The target was a TIR domain-containing protein with the sequence: MLQQQQQKHVMLSYEWQVQKLVLSIYDYLVEKQVPVWMDIKAGIPSDNLYEGIAEAVENSSCFVCFMTPDYQESDFCKQELQYAKQCNIPIIPLKLEENWSPTSWLGNEL

The starting design was an 83-residue helical minibinder with the sequence: QRRSAEELLERYGSAESLREMLANAFANDPLVRRLRRQAEEELRELEAAGEDGSEELEERRRFVKVQVAFFRVQAEFAEELAQ

The site combined a helical face of the target, bearing L21, I25, Y28, L29 and K32, with strand residues such as V10, V64 and I92 to L94 and the neighbouring loops. Binder helix 4 supplied much of the contact, setting F70, F71, V73 and F77 against this largely hydrophobic surface, while binder Q67 hydrogen-bonded to target S61 and binder E76 paired with target K32. Helices 1 to 3 reached target L21 and the stretch from P93 to E97.

All structures and binding outcomes described here came from computed models of the complex, not from measurement. Each mutant was compared with its parent sequence, the best design up to that point.

## Mutant 1: M21I and V73A

Together, M21I and V73A were predicted to leave binding about the same. Binder I21 rested on target L96 as the methionine had. In helix 4, V73 had touched target Y28, L29, K32 and V34, whereas the shorter alanine reached only K32. That loss was either tolerated or offset by the other change, and the parent sequence was retained.

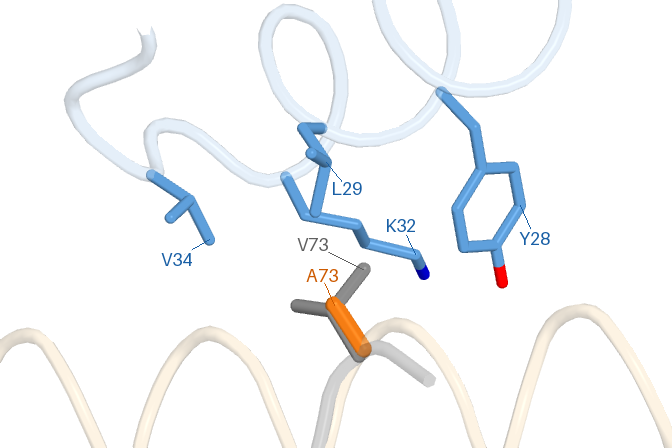
V73A beside target Y28, L29, K32 and V34, with the old side chain gray, the new one orange and target residues blue. The close-ups each come from a single predicted structure, whose polar contacts are dashed; the text goes by what most predictions agree on, which may be fewer bonds.

## Mutant 2: L35V

L35V was predicted to diminish binding and was dropped. The leucine, in binder helix 3, had only grazed target I91 and I92, and valine brushed the same pair along with P90. These marginal contacts did not explain the result, although valine's lower preference for helices may have contributed.

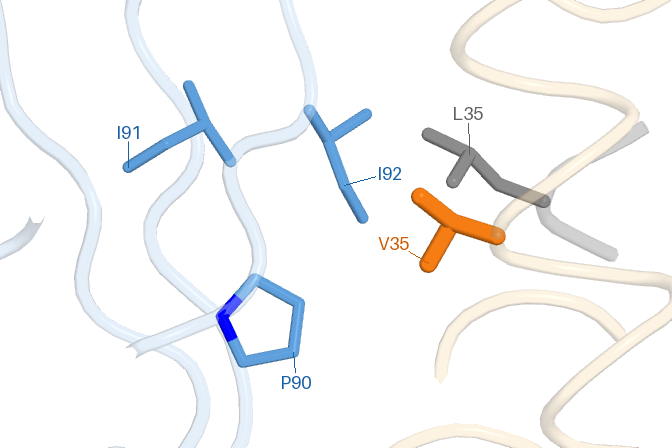
L35V near target P90, I91 and I92.

## Mutant 3: G13L and M21I

Combining G13L with M21I greatly diminished predicted binding, and the binder could no longer be placed reliably. Binder G13 lay in a loop with no stable target contact, while M21 had lain against target L96. Since M21I had been tolerated in mutant 1, suspicion fell on losing the glycine, which can adopt backbone angles that leucine resists, but G13L was not tested alone.

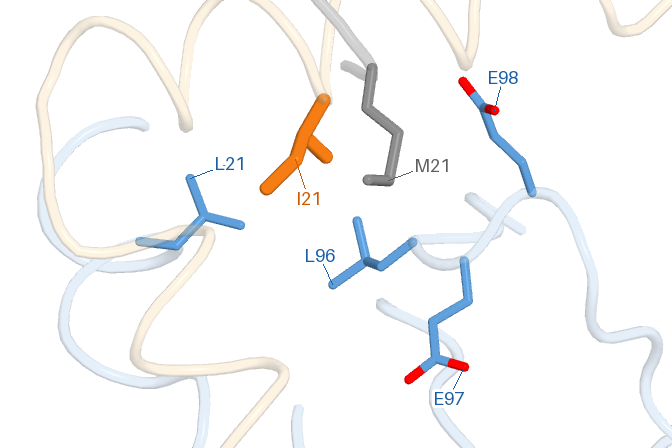
M21I with target L21, L96, E97 and E98, the mutant overlaid on the parent's pose.

## Mutant 4: R2Q and Q67M

R2Q and Q67M were jointly predicted to diminish binding severely. Binder R2, in the N-terminal loop, had made a backbone hydrogen bond to target Q17, and Q67 in helix 4 had bonded to the backbone of target S61. Methionine cannot reproduce an amide's hydrogen bonding, but with two changes and no dependable model of the complex, the cause remained open.

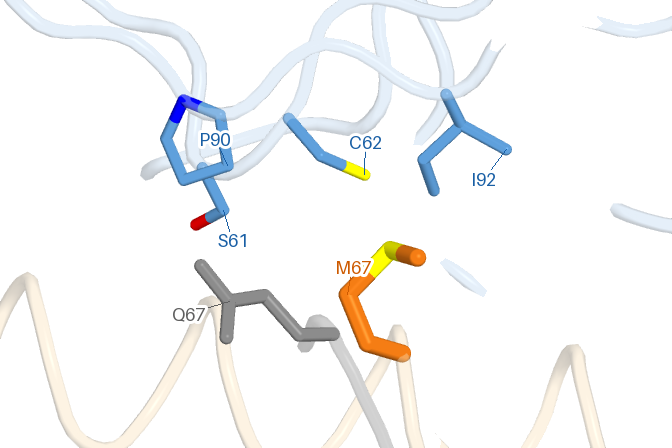
Q67M with target S61, C62, P90 and I92, the mutant overlaid on the parent's pose.

## Mutant 5: F77I

F77I made little difference to predicted binding and was not kept. The ring in binder helix 4 had covered target I25 and Y28, while isoleucine met only Y28. The binder shifted, so that its E80 left target Y28 and its V66 left target P35. New contacts of binder R3, L8 and L9 with target E97, L96 and K20, respectively, may have compensated.

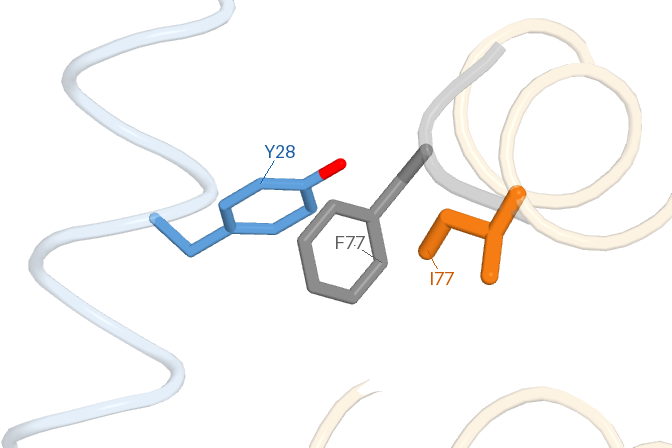
F77I beside target Y28, with the parent binder overlaid on the new pose.

## Mutant 6: L35I and E76K

The pair L35I and E76K was predicted to diminish binding, and the mutant's placement was uncertain. Binder L35 had only skimmed target I91 and I92, but E76 had formed a salt bridge with target K32. Putting a second positive charge in place of that partner was a plausible cause, though the branched isoleucine in helix 3 could also have played a part.

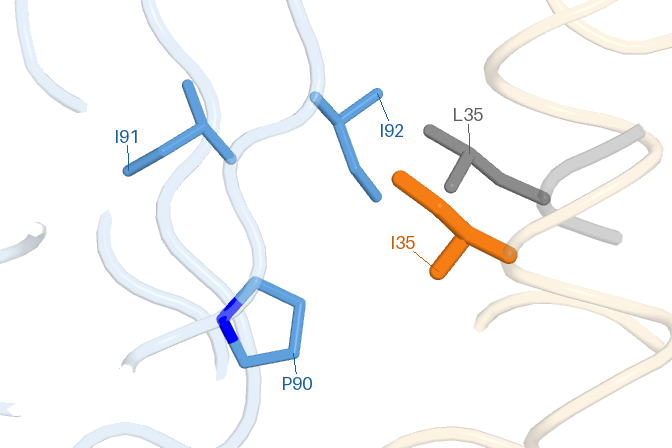
L35I near target P90, I91 and I92.

## Mutant 7: Q67M

On its own, Q67M was predicted to diminish binding sharply, leaving no well-defined complex. Binder Q67 had both leaned on target S61 and hydrogen-bonded to its backbone. Methionine offers similar length without the amide, which suggested that the polar bond mattered more than the bulk. This change was enough to account for a loss like that of mutant 4.

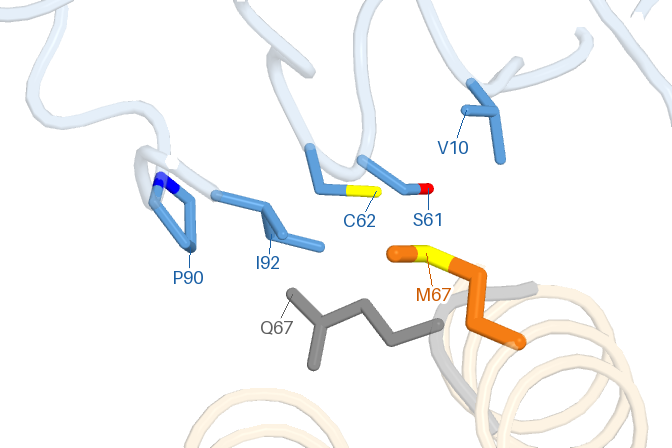
Q67M with target V10, S61, C62, P90 and I92, the mutant overlaid on the parent's pose.

## Mutant 8: L8M and F71E

Predicted binding was greatly diminished by L8M with F71E, and no trustworthy pose emerged. Binder L8 in helix 1 had contacted target E97, and F71 in helix 4 had covered target I92. A carboxylate is costly to bury against an aliphatic side chain, making F71E the likelier cause, although the two changes were not separated.

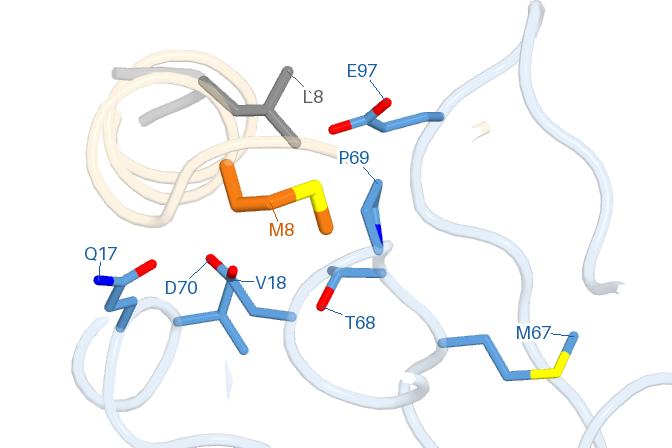
L8M with target residues including Q17, V18 and E97, the mutant overlaid on the parent's pose.

## Mutant 9: V73F

V73F was predicted to diminish binding by a wide margin. The binder's valine had fitted among target Y28, L29, K32 and V34, and with phenylalanine there the model found no convincing arrangement. Given that alanine had been tolerated in mutant 1, the position seemed to have an upper size limit, with a ring probably holding helix 4 off the target.

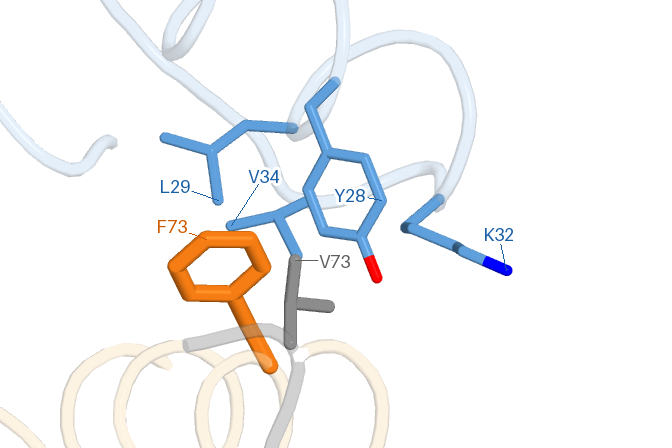
V73F among target Y28, L29, K32 and V34.

## Mutant 10: E20R and L31T

Together, E20R and L31T were predicted to boost binding. Binder E20 in helix 2 had lacked a consistent partner, whereas arginine lay against target E98 and formed a salt bridge with it. In helix 3, T31 preserved the leucine's contact with target P93. The new charge pair was the more visible explanation, but neither change was isolated. Both entered the parent sequence.

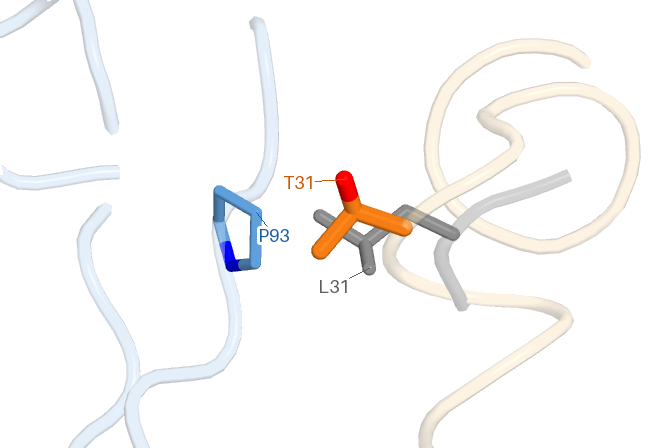
L31T beside target P93.

## Mutant 11: M21I

Added alone to the new parent sequence, M21I boosted predicted binding and was carried forward. Isoleucine kept the contact with target L96 and also reached E98. Binder L22 regained target L21, while binder V32 lost target P93. The stiffer, branched side chain may have seated helix 2 better, a benefit that in mutants 1 and 3 was perhaps masked by the accompanying changes or needed the newer background.

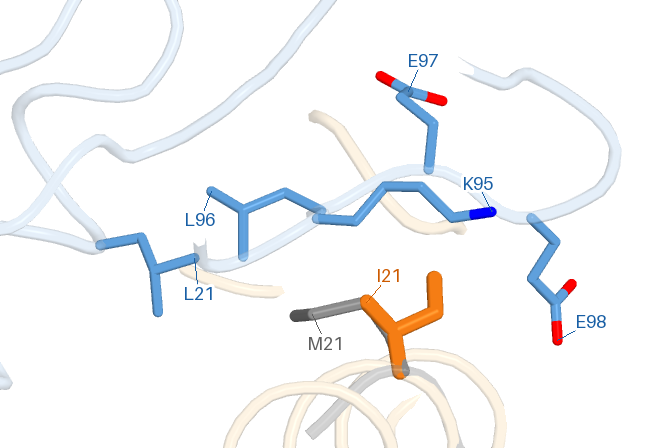
M21I with target L21, K95, L96, E97 and E98.

## Mutant 12: T31V

With T31V, predicted binding was essentially unchanged, and threonine stayed. The two side chains have nearly the same shape, and both rested on target P93. The hydroxyl therefore appeared to add little at this position of binder helix 3.

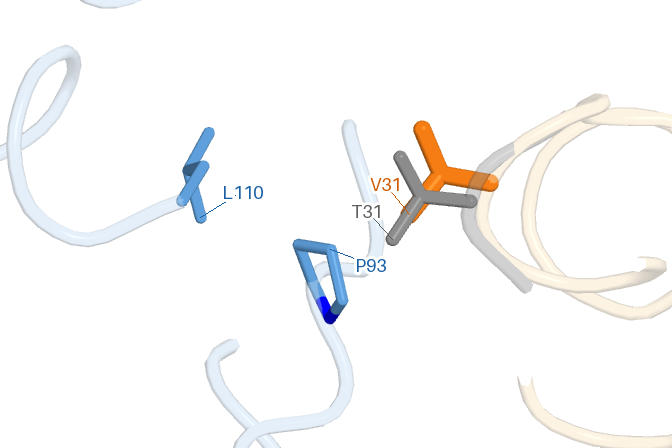
T31V near target P93 and L110.

## Mutant 13: L18W and A69V

L18W combined with A69V was predicted to diminish binding strongly. In this parent sequence, binder L18 had no persistent target contact, and tryptophan reached target L21. Binder position 69 only grazed target V34 before and after. The contacts offered no clear reason for the loss, though added bulk at either position may have disturbed the packing of the helices.

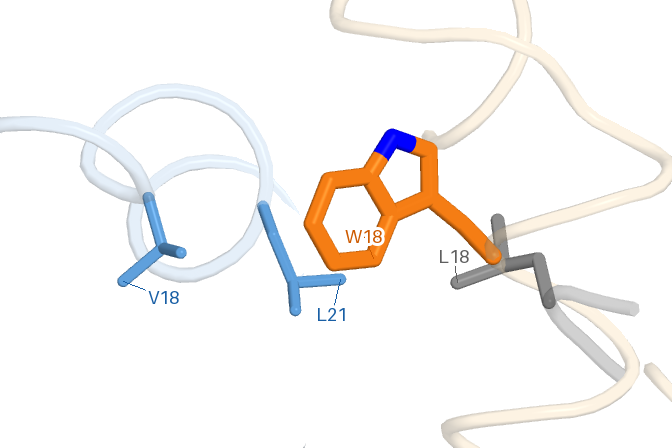
L18W near target V18 and L21.

## Mutant 14: R20D

R20D diminished predicted binding. The binder's salt bridge to target E98 disappeared, and aspartate found no lasting partner. A new contact between binder Y12 and target L96 did not make up the difference. The result supported the view that, in this pose, a long positive side chain suited the target's acidic loop better than a negative one.

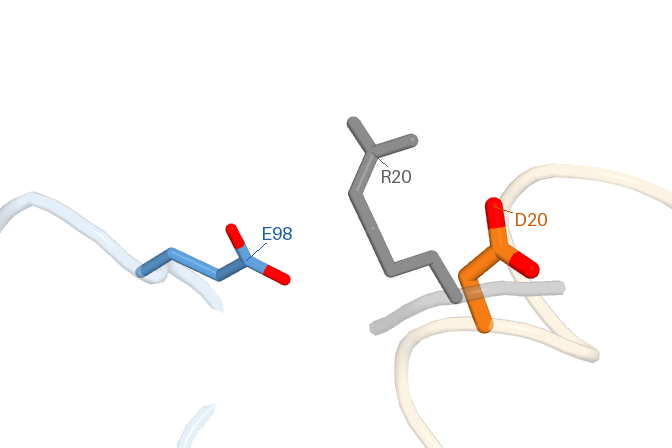
R20D beside target E98.

## Mutant 15: A25H

The change A25H was predicted to diminish binding. The alanine in binder helix 2 had sat against target L94, and histidine kept that contact while touching target K95 and hydrogen-bonding to its backbone. However, binder L8 and L22 both lost target L21, and binder I21 lost target E98. The larger residue seemed to gain a local bond at the expense of packing nearby.

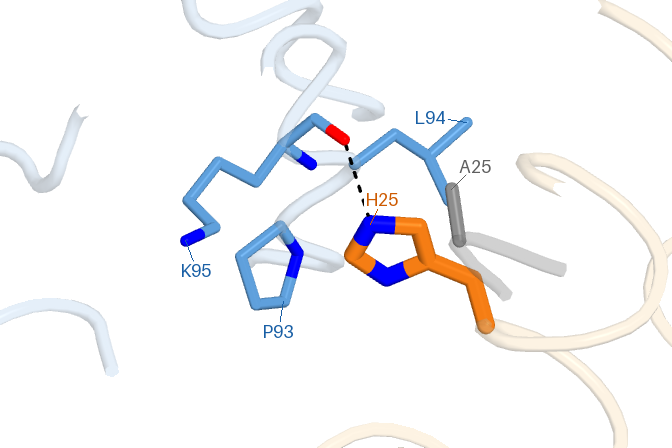
A25H with target P93, L94 and K95.

## Mutant 16: L22D and V73A

Predicted binding was much diminished when L22D accompanied V73A. Binder L22 had packed against target L21. In a shifted pose, aspartate made a main-chain hydrogen bond with target L96 but lay close to the like charge of E98, and the salt bridge from binder R20 was lost. Binder A73 retained only target Y28. Since V73A had been tolerated in mutant 1, trading a hydrophobic contact for charge repulsion was the more probable cause.

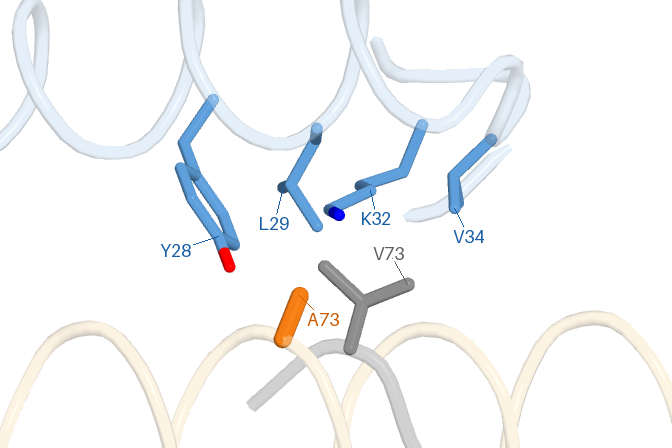
V73A among target Y28, L29, K32 and V34.

## Mutant 17: L18A and K65R

L18A and K65R were jointly predicted to boost binding, and both joined the parent sequence. The pose shifted, and binder A18 nestled against target S24, I25 and Y28, where leucine had held no steady contact. Binder A15 and R19 also engaged target Y28, and binder I21 moved from target E98 to L21. The R20 salt bridge was lost, as was the contact of binder L8 with target L21.

Position 65 in helix 4 made no regular target contact as either lysine or arginine. The small alanine thus probably let helix 2 approach the target helix, although it was not tested separately.

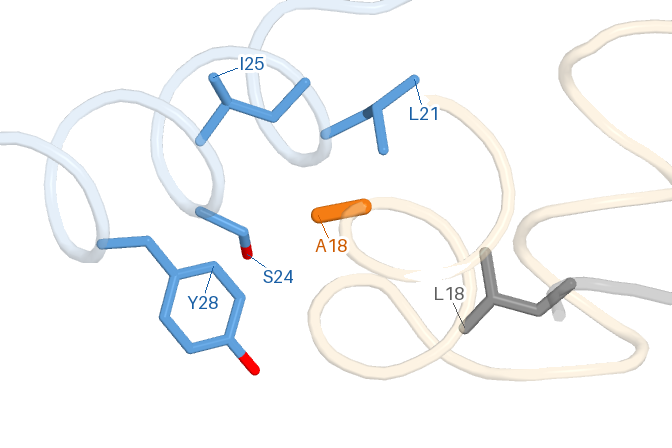
L18A with target L21, S24, I25 and Y28, the parent binder overlaid on the new pose.

## Mutant 18: E76Y

E76Y was predicted to diminish binding greatly. Tyrosine still lay against target K32 but could not replace the glutamate's salt bridge. The binder also moved: its A15 and A18 lost target Y28, and A18 left target S24 and met L21. The charge pair on helix 4 may therefore have helped to position helix 2 as well.

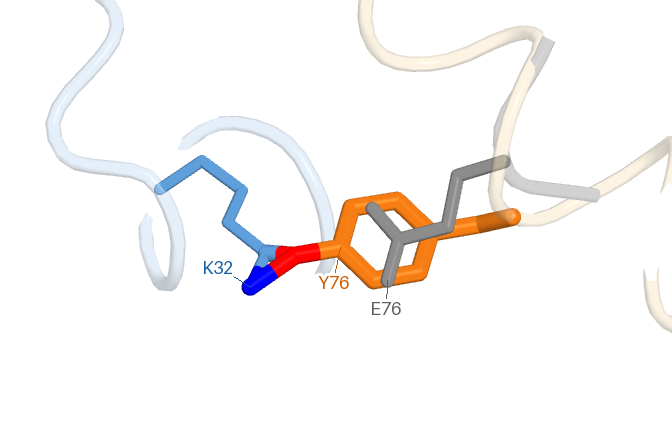
E76Y beside target K32, with the parent binder overlaid on the new pose.

## Mutant 19: S17D and F70G

S17D with F70G severely diminished predicted binding, and no reliable complex was obtained. Binder S17 in helix 2 had only brushed target L21, whereas F70 had filled the hydrophobic patch formed by target V10, L29, V64 and I92. Glycine removes that ring and tends to weaken helices, so F70G probably dominated, although a contribution from S17D could not be excluded.

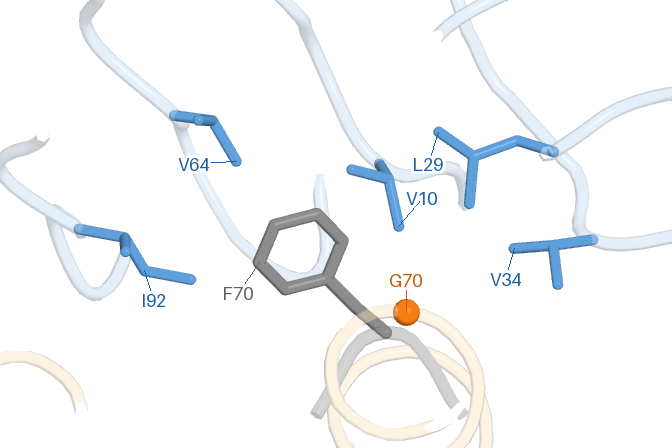
F70G among target V10, L29, V34, V64 and I92.

## What the predictions favored

The best design was mutant 17, which carried L18A, E20R, M21I, L31T and K65R and was predicted to bind far better than the starting design. Its sequence was: QRRSAEELLERYGSAESARRILANAFANDPTVRRLRRQAEEELRELEAAGEDGSEELEERRRFVRVQVAFFRVQAEFAEELAQ

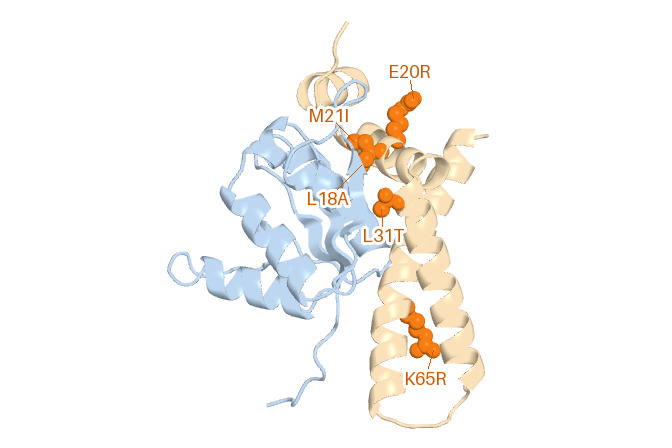
The final complex, with the target pale blue, the binder pale orange and side chains that differ from the start as orange spheres.

In this confidently modelled interface, binder helix 4 carried the core. The predictions favored a large hydrophobic residue at position 70 against target V10, L29, V64 and I92, and another at 71 on I92, although both were probed only in double mutants. Position 73 called for a compact side chain, while 77 accepted phenylalanine or isoleucine against target Y28. Two polar anchors flanked this core: glutamine at 67 for the backbone of target S61, and glutamate at 76 for target K32.

On helix 2, the predictions favored alanine at 18 and 25, isoleucine at 21 against target L21, L94 and L96, and leucine at 22 against target I25. Arginine was preferred to aspartate at 20, though its bridge to target E98 was absent from the final pose. On helix 3, threonine and valine served about equally at 31 on target P93, and leucine fared better than valine at 35.

The changes to avoid were those that removed either polar anchor, added bulk at 25 or 73 and probably 18, or placed acidic residues at hydrophobic contacts or near target E98. The binder's loop glycine at 13 also appeared worth keeping.